Designing a minibinder against a bacterial MpsC domain protein

The target is a bacterial Na+-translocating membrane potential-generating system MpsC domain-containing protein.

Target sequence: MAASDITRGQLERNLSQKLQAFYFEKIGRRPEKITCQFFDEKLAMVLERIITPSERLLLESQRPEFAYQLRNQLDIEMKPLLQAILEEILGTGVDTILINSDLRKDVSGIIAVLSNIPSIRDPESIPKVKREKVIASNNE

Starting binder sequence: SPYLDTLKEVLGVIQPILGENKAELAEALANGTGAEIAHAKDKVAKAEYDVKIQKKNVVKLANQ

Modelled complex:
């Protein structure tokens, strides 16, 4: 991974794509949408349309508790696997992963706290002509 | 693996549900409305897909 060759947005998109493949590999299904956003040394991830056919079937049956049990075990086992793939992709350690899933809302939220801010292309290395307009020329 | 153990337990629950859904489809075909038939077909298809995926995952994880 060429850590200094990509912008934050490119890293977020690349991570979303890799996590889609990761979920397909680990559970045989991928969320329809994964949104990733970095802020400081933290990563927020929202996974949408997460429910598997098994879970939907169980939720509609007389045994819905098995759907929640299955998801809970999946989330527990996914933490170390997510840590490993995030460390590989981001080039920094992952100190903490928090996962919470809501099957009836069809969403998972994941927060990863990183050891360091991931390496990205410094915005200052982009030609500054366009950035001068962002300063908004002195209302003070 | 607790996830593998849970998967195996879930598979034991969803295979009978597939049988029940197929019986429901047979009843709907004989005596049901078009809406009941469509609903029953959808339930069978979802259960068949789910059983297939869970069996594959159980085998995959058991070989790790």

All structures and binding changes described here are computed predictions, not measurements.

The first variant combines V13E and P16Q in the binder's first helix with I53D in its second, and is predicted to bind far better. The start has no reliable placement on the target. Now Glu13 lies against target Leu58 and Phe66 and forms a salt bridge with target Arg63, which Gln16 grazes, while Asp53 makes no lasting contact. The swaps cannot be credited separately, and all three enter the running best.

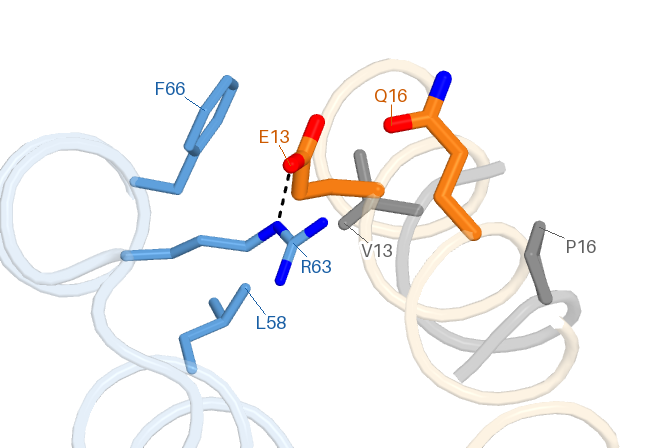
V13E and P16Q near target Leu58, Arg63 and Phe66, with old side chains gray, new ones orange and target residues blue. Dashes in these pictures mark polar contacts in a single prediction; a bond that most other predictions lack is treated as absent in the text.

Pairing Y3N with E13L is expected to hurt badly. The binder loses its defined placement. Tyr3 had rested against target Gln73, Leu74 and Glu77, a surface the smaller asparagine probably cannot cover, and leucine cannot replace Glu13's salt bridge.

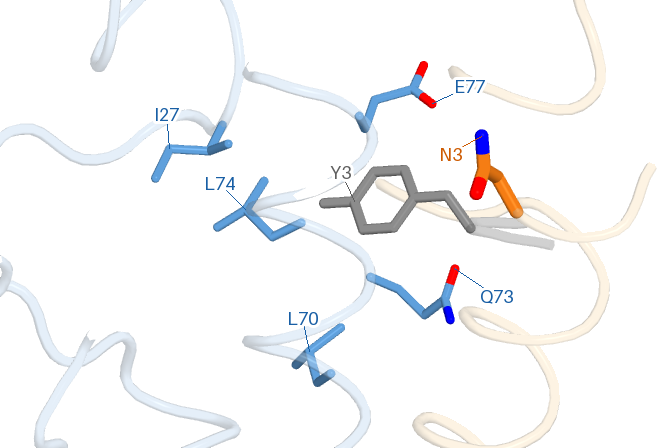
Y3N overlaid on the earlier pose, near target Gln73, Leu74 and Glu77.

With T6Y, I17L and D50M, predicted binding is far worse, and again no dependable pose emerges. Thr6 had sat against target Gln69, Leu70 and Gln73, where a tyrosine ring may not fit. Ile17 and Asp50 both touched target Leu57, so their replacements could also contribute.

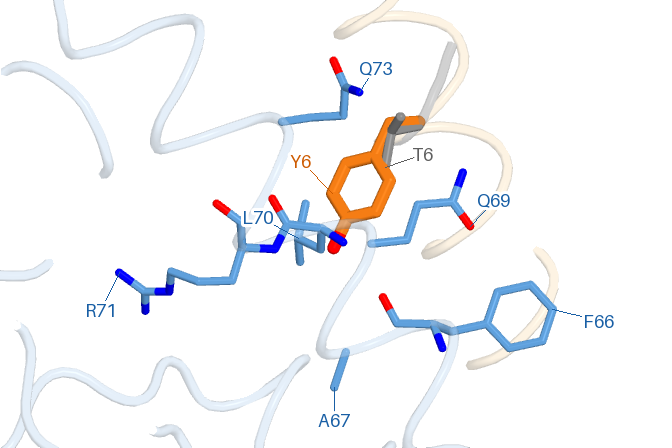
T6Y overlaid on the earlier pose, near target Gln69, Leu70 and Gln73.

Q54F, alone in the second helix, is predicted to bind far worse. Gln54 only brushes target Ser54, whereas Phe54 presses against it and the binder docks differently. A bulky ring beside this small polar residue seems incompatible with the original fit.

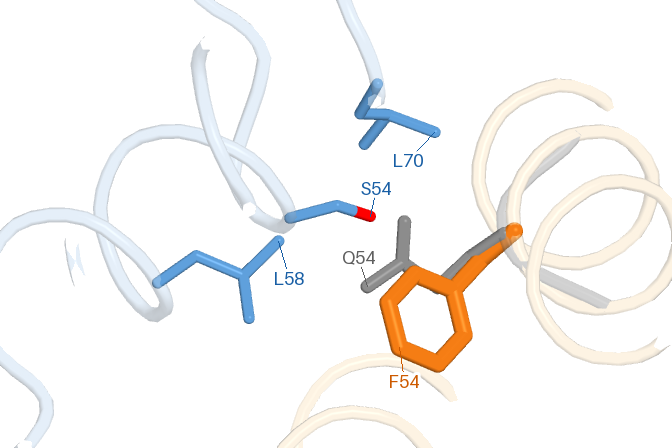
Q54F near target Ser54, Leu58 and Leu70, with the old binder overlaid on the new pose.

Trimming two first-helix side chains with I14V and I17V is expected to hurt. Val14 still meets target Leu57 and Leu58, but Val17 no longer reaches the latter. Reduced hydrophobic coverage probably outweighs a new hydrogen bond from binder Gln54 to target Ser54.

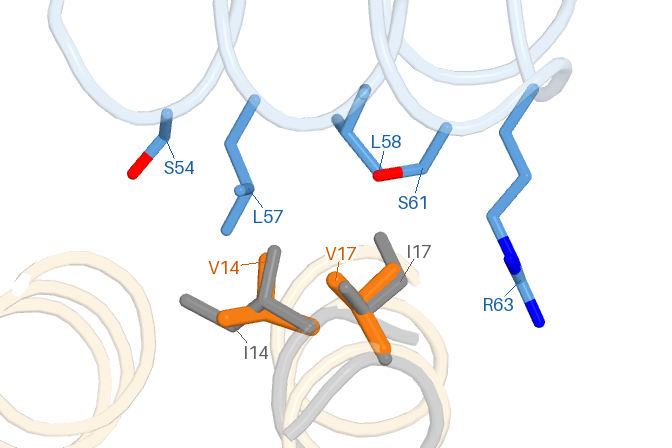
I14V and I17V beside target Leu57, Leu58, Ser61 and Arg63.

The variant carrying P2S, A47F and Q54Y is predicted to bind much worse. Ser2 gains a hydrogen bond to target Gln73, and both new rings meet target Leu57. However, the binder shifts, and its Glu9 loses hold of target Phe66 and Gln69. As with Q54F, a ring at position 54 may be displacing it.

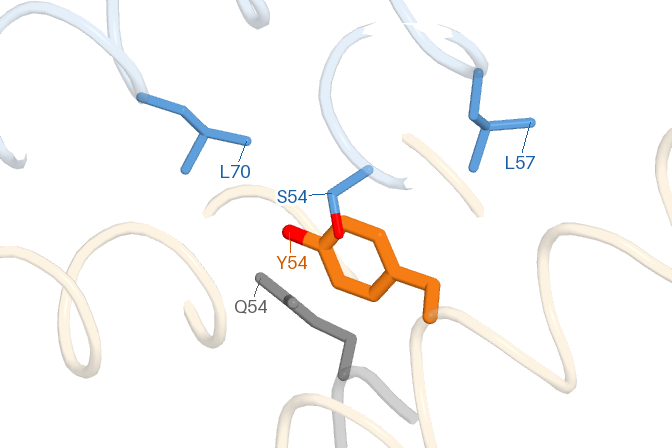
Q54Y beside target Ser54, Leu57 and Leu70.

E9M, in the first helix, is expected to help and joins the running best. Glu9 touched target Phe66 and hydrogen-bonded to target Gln69. Met9 lies against both, and binder Gln54 gains a hydrogen bond to target Ser54. An uncharged, flexible side chain plausibly suits the aromatic neighbor better than a carboxylate does.

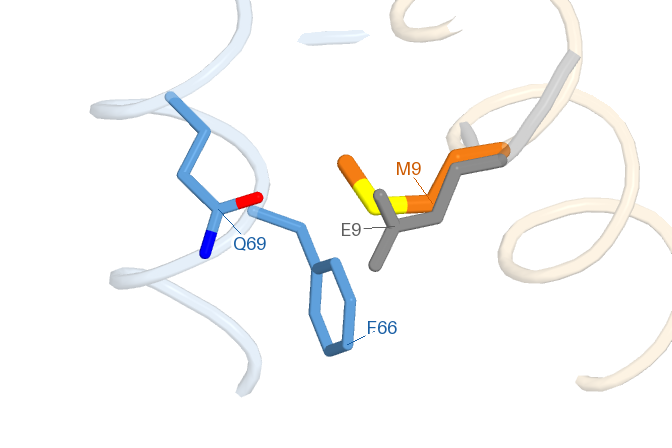
E9M beside target Phe66 and Gln69.

Together, M9I and Q16E make predicted binding worse. Ile9 keeps target Phe66 but loses target Gln69, while Glu16 gains a salt bridge to target Arg63. The branched isoleucine may fit less well, though Glu16 could share the blame.

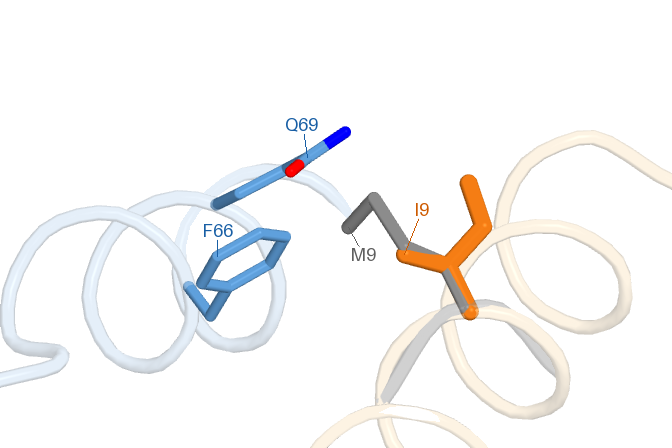
M9I beside target Phe66 and Gln69.

Introducing two methionines, I17M and D50M, is expected to hurt greatly. Binder positions 14 and 17 both lose target Leu58, while Met50 adds target Ser54 to the Pro53 and Leu57 that Asp50 touched. Other contacts appear elsewhere, so the contacts alone do not explain so large a drop.

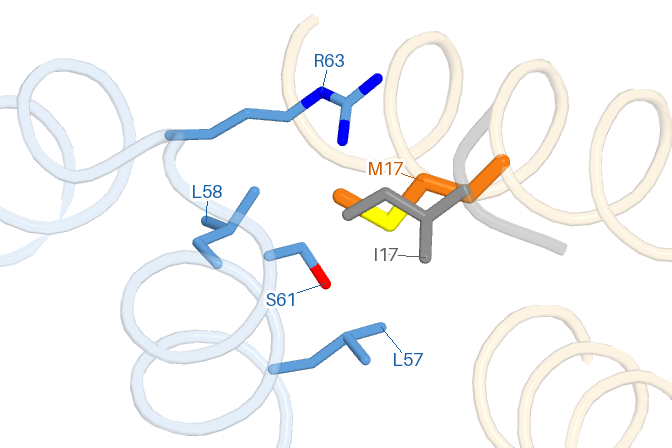
I17M among target Leu57, Leu58, Ser61 and Arg63.

A variant with I14F and D53L is predicted to bind far worse, with no convincing docked arrangement. Ile14 had nestled against target Leu57 and Leu58, whereas Asp53 scarcely reached target Pro53. Crowding by Phe14 is therefore a reasonable, though unproven, explanation.

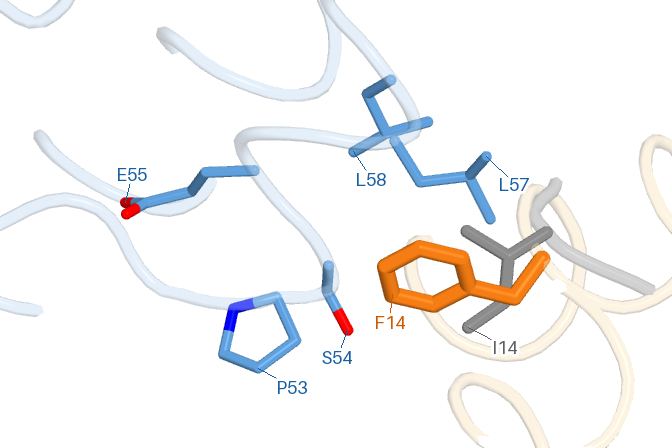
I14F overlaid on the earlier pose, near target Ser54, Leu57 and Leu58.

Q16R with I17Q is expected to hurt severely, and the binder's position becomes uncertain. Gln17 puts a polar amide where isoleucine covered target Leu57 and Leu58. Arg16 brings a positive charge near target Arg63, which may repel it.

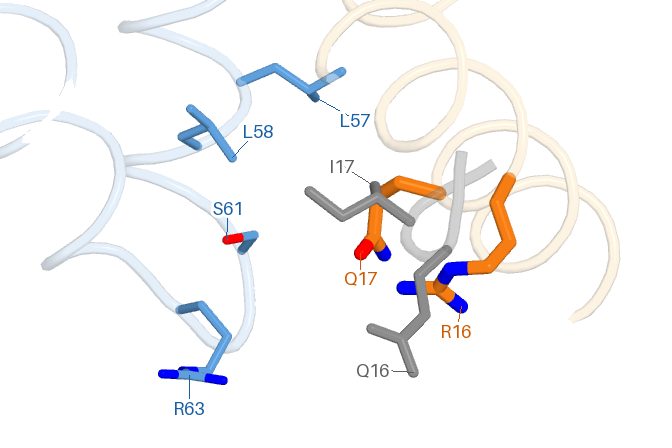
Q16R and I17Q near target Leu57, Leu58, Ser61 and Arg63.

Combining T6I, E13W and D50M gives far worse predicted binding and no settled pose. Tryptophan removes Glu13's salt bridge to target Arg63. The other swaps enlarge Thr6, beside target Leu70 and Gln73, and Asp50, beside target Pro53 and Leu57. Any of these sites may lack the room.

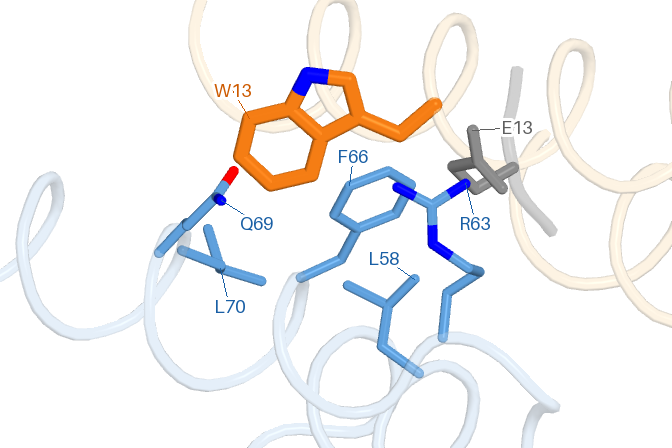
E13W near target Leu58, Arg63 and Phe66.

D50A and L61E, both in the second helix, give a variant predicted to bind better, and it becomes the running best. Ala50 keeps the contacts with target Pro53 and Leu57 without placing a charge against them. Glu61 forms a salt bridge with target Lys26 where leucine had no stable partner, although it also approaches the like-charged target Glu77. Either swap could supply the gain.

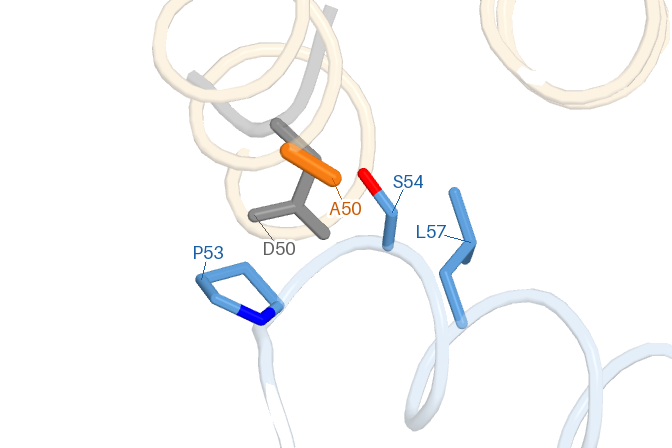
D50A beside target Pro53, Ser54 and Leu57.

E13V, N21H and N57H leave predicted binding about the same and are not kept. Val13 gives up the salt bridge to target Arg63 but touches target Leu58 and Phe66. His21 skims the target, and His57 adds a hydrogen bond to the backbone of target Ile27. The bridge is apparently either dispensable here or offset by these gains.

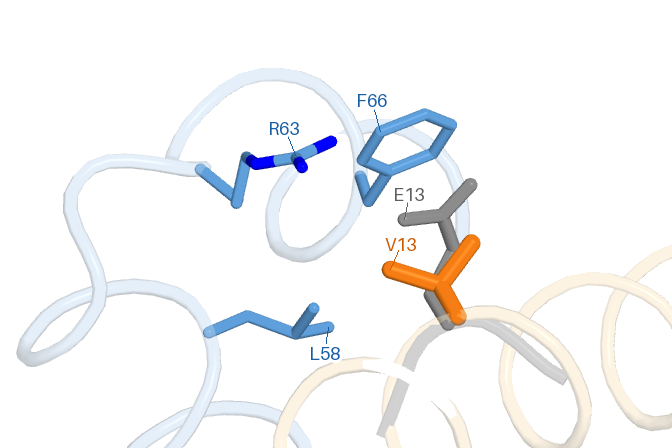
E13V near target Leu58, Arg63 and Phe66.

The set P2K, D53E and N57D is expected to make little difference, so the running best stands. Lys2 leans on target Gln73, Glu53 retains Asp53's salt bridge to target Arg29, and Asp57 trades contact with target Ile27 for another bridge to that arginine. Binder Tyr3 and Glu61 lose target Lys26, perhaps cancelling any benefit.

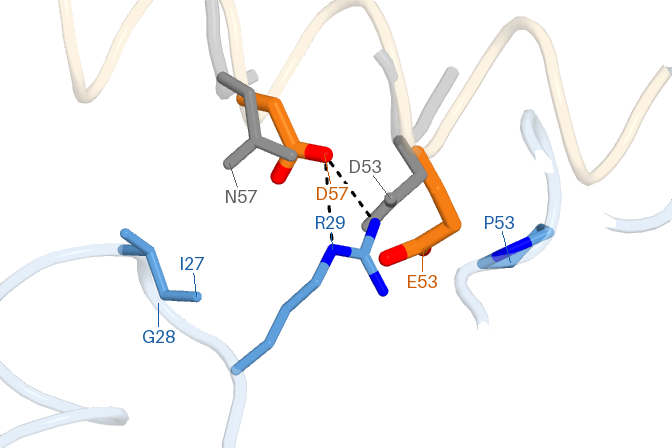
D53E and N57D near target Ile27, Arg29 and Pro53.

A47I is predicted to be roughly neutral and is not adopted. Both side chains touch target Leu57 from the second helix, and the extra bulk finds no new partner.

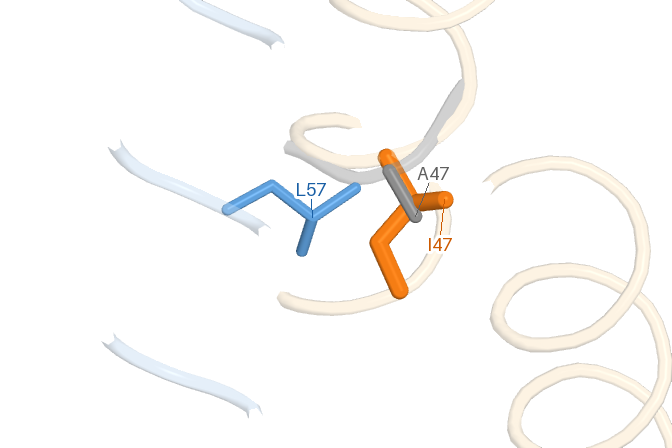
A47I beside target Leu57.

With Y3R, I17F and Y49D, the binder is predicted to bind far worse. Arg3 gains a salt bridge to target Glu77, but Asp49 lacks tyrosine's hydrogen bond to target Arg29. Position 17 loses contact with target Arg63, as does the salt-bridging binder Glu20. These scattered losses probably outweigh the gains.

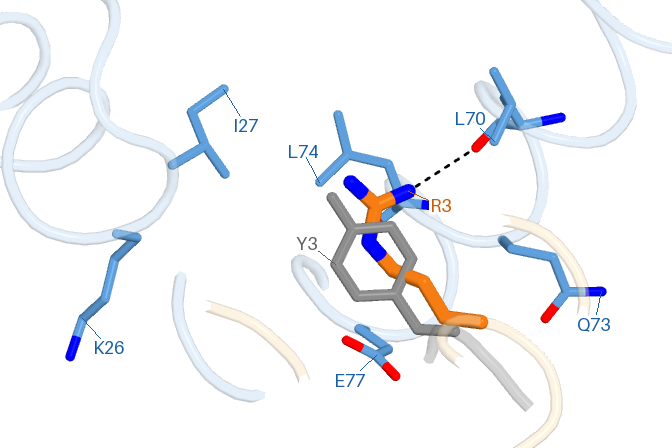
Y3R among target Lys26, Leu70, Gln73, Leu74 and Glu77.

On its own, D53E is expected neither to help nor to hurt, and Asp53 stays. The longer glutamate loses steady contact with target Arg29 and Pro53, suggesting that the salt bridge at this position contributes little.

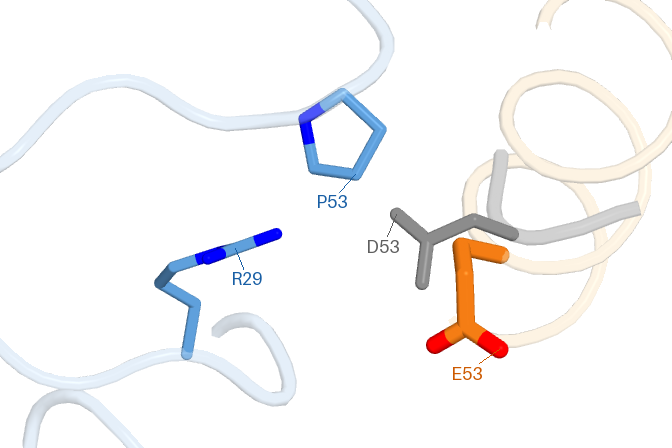
D53E near target Arg29 and Pro53.

M9Q leaves predicted binding essentially unchanged, so Met9 remains. Gln9 keeps target Phe66 but not target Gln69. Since a polar amide does about as well as methionine, the earlier gain from E9M may owe more to removing a charge than to adding hydrophobicity.

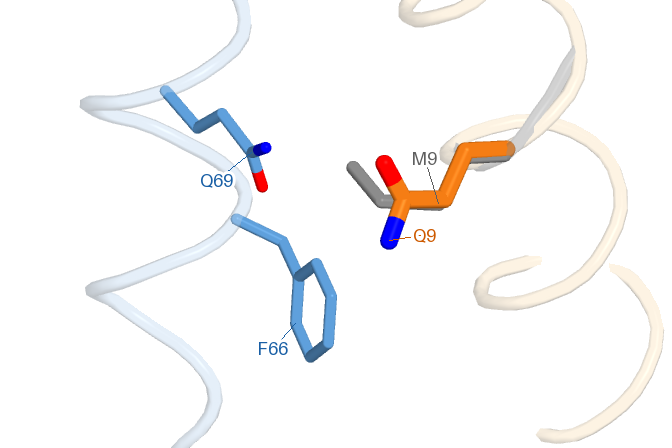
M9Q beside target Phe66 and Gln69.

The overall best design carries E9M, V13E, P16Q, D50A, I53D and L61E, and is predicted to bind far better than the start.

Its sequence: SPYLDTLKMVLGEIQQILGENKAELAEALANGTGAEIAHAKDKVAKAEYAVKDQKKNVVKEANQ

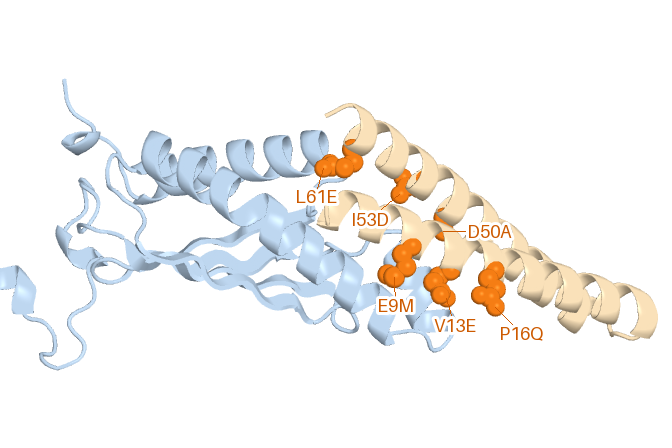
The whole final complex, with the target pale blue, the binder pale orange and side chains that differ from the start as orange spheres.

The predictions favor a binder whose first helix covers the target's hydrophobic Leu57, Leu58, Phe66, Leu70 and Leu74. That means an aromatic Tyr3, a compact Thr6, nonpolar Leu7 and Val10, and isoleucines at 14 and 17. Every variant that replaces Ile17 fares worse, though none changes it alone. Binder position 9 does best uncharged and flexible, as methionine or glutamine. Glu13 pairs with target Arg63, although valine is tolerated there alongside other swaps.

On the second helix, the predictions favor a small Ala50 together with an acidic Glu61 facing target Lys26, while Tyr49 and Gln54 supply hydrogen bonds. Binder positions 47 and 53 accept conservative swaps. They argue most directly against an aromatic ring at binder position 54 and, through combined swaps only, against added bulk at 6, 13, 14 and 50. An extra salt bridge is no guarantee of better predicted binding, especially when existing packing is lost.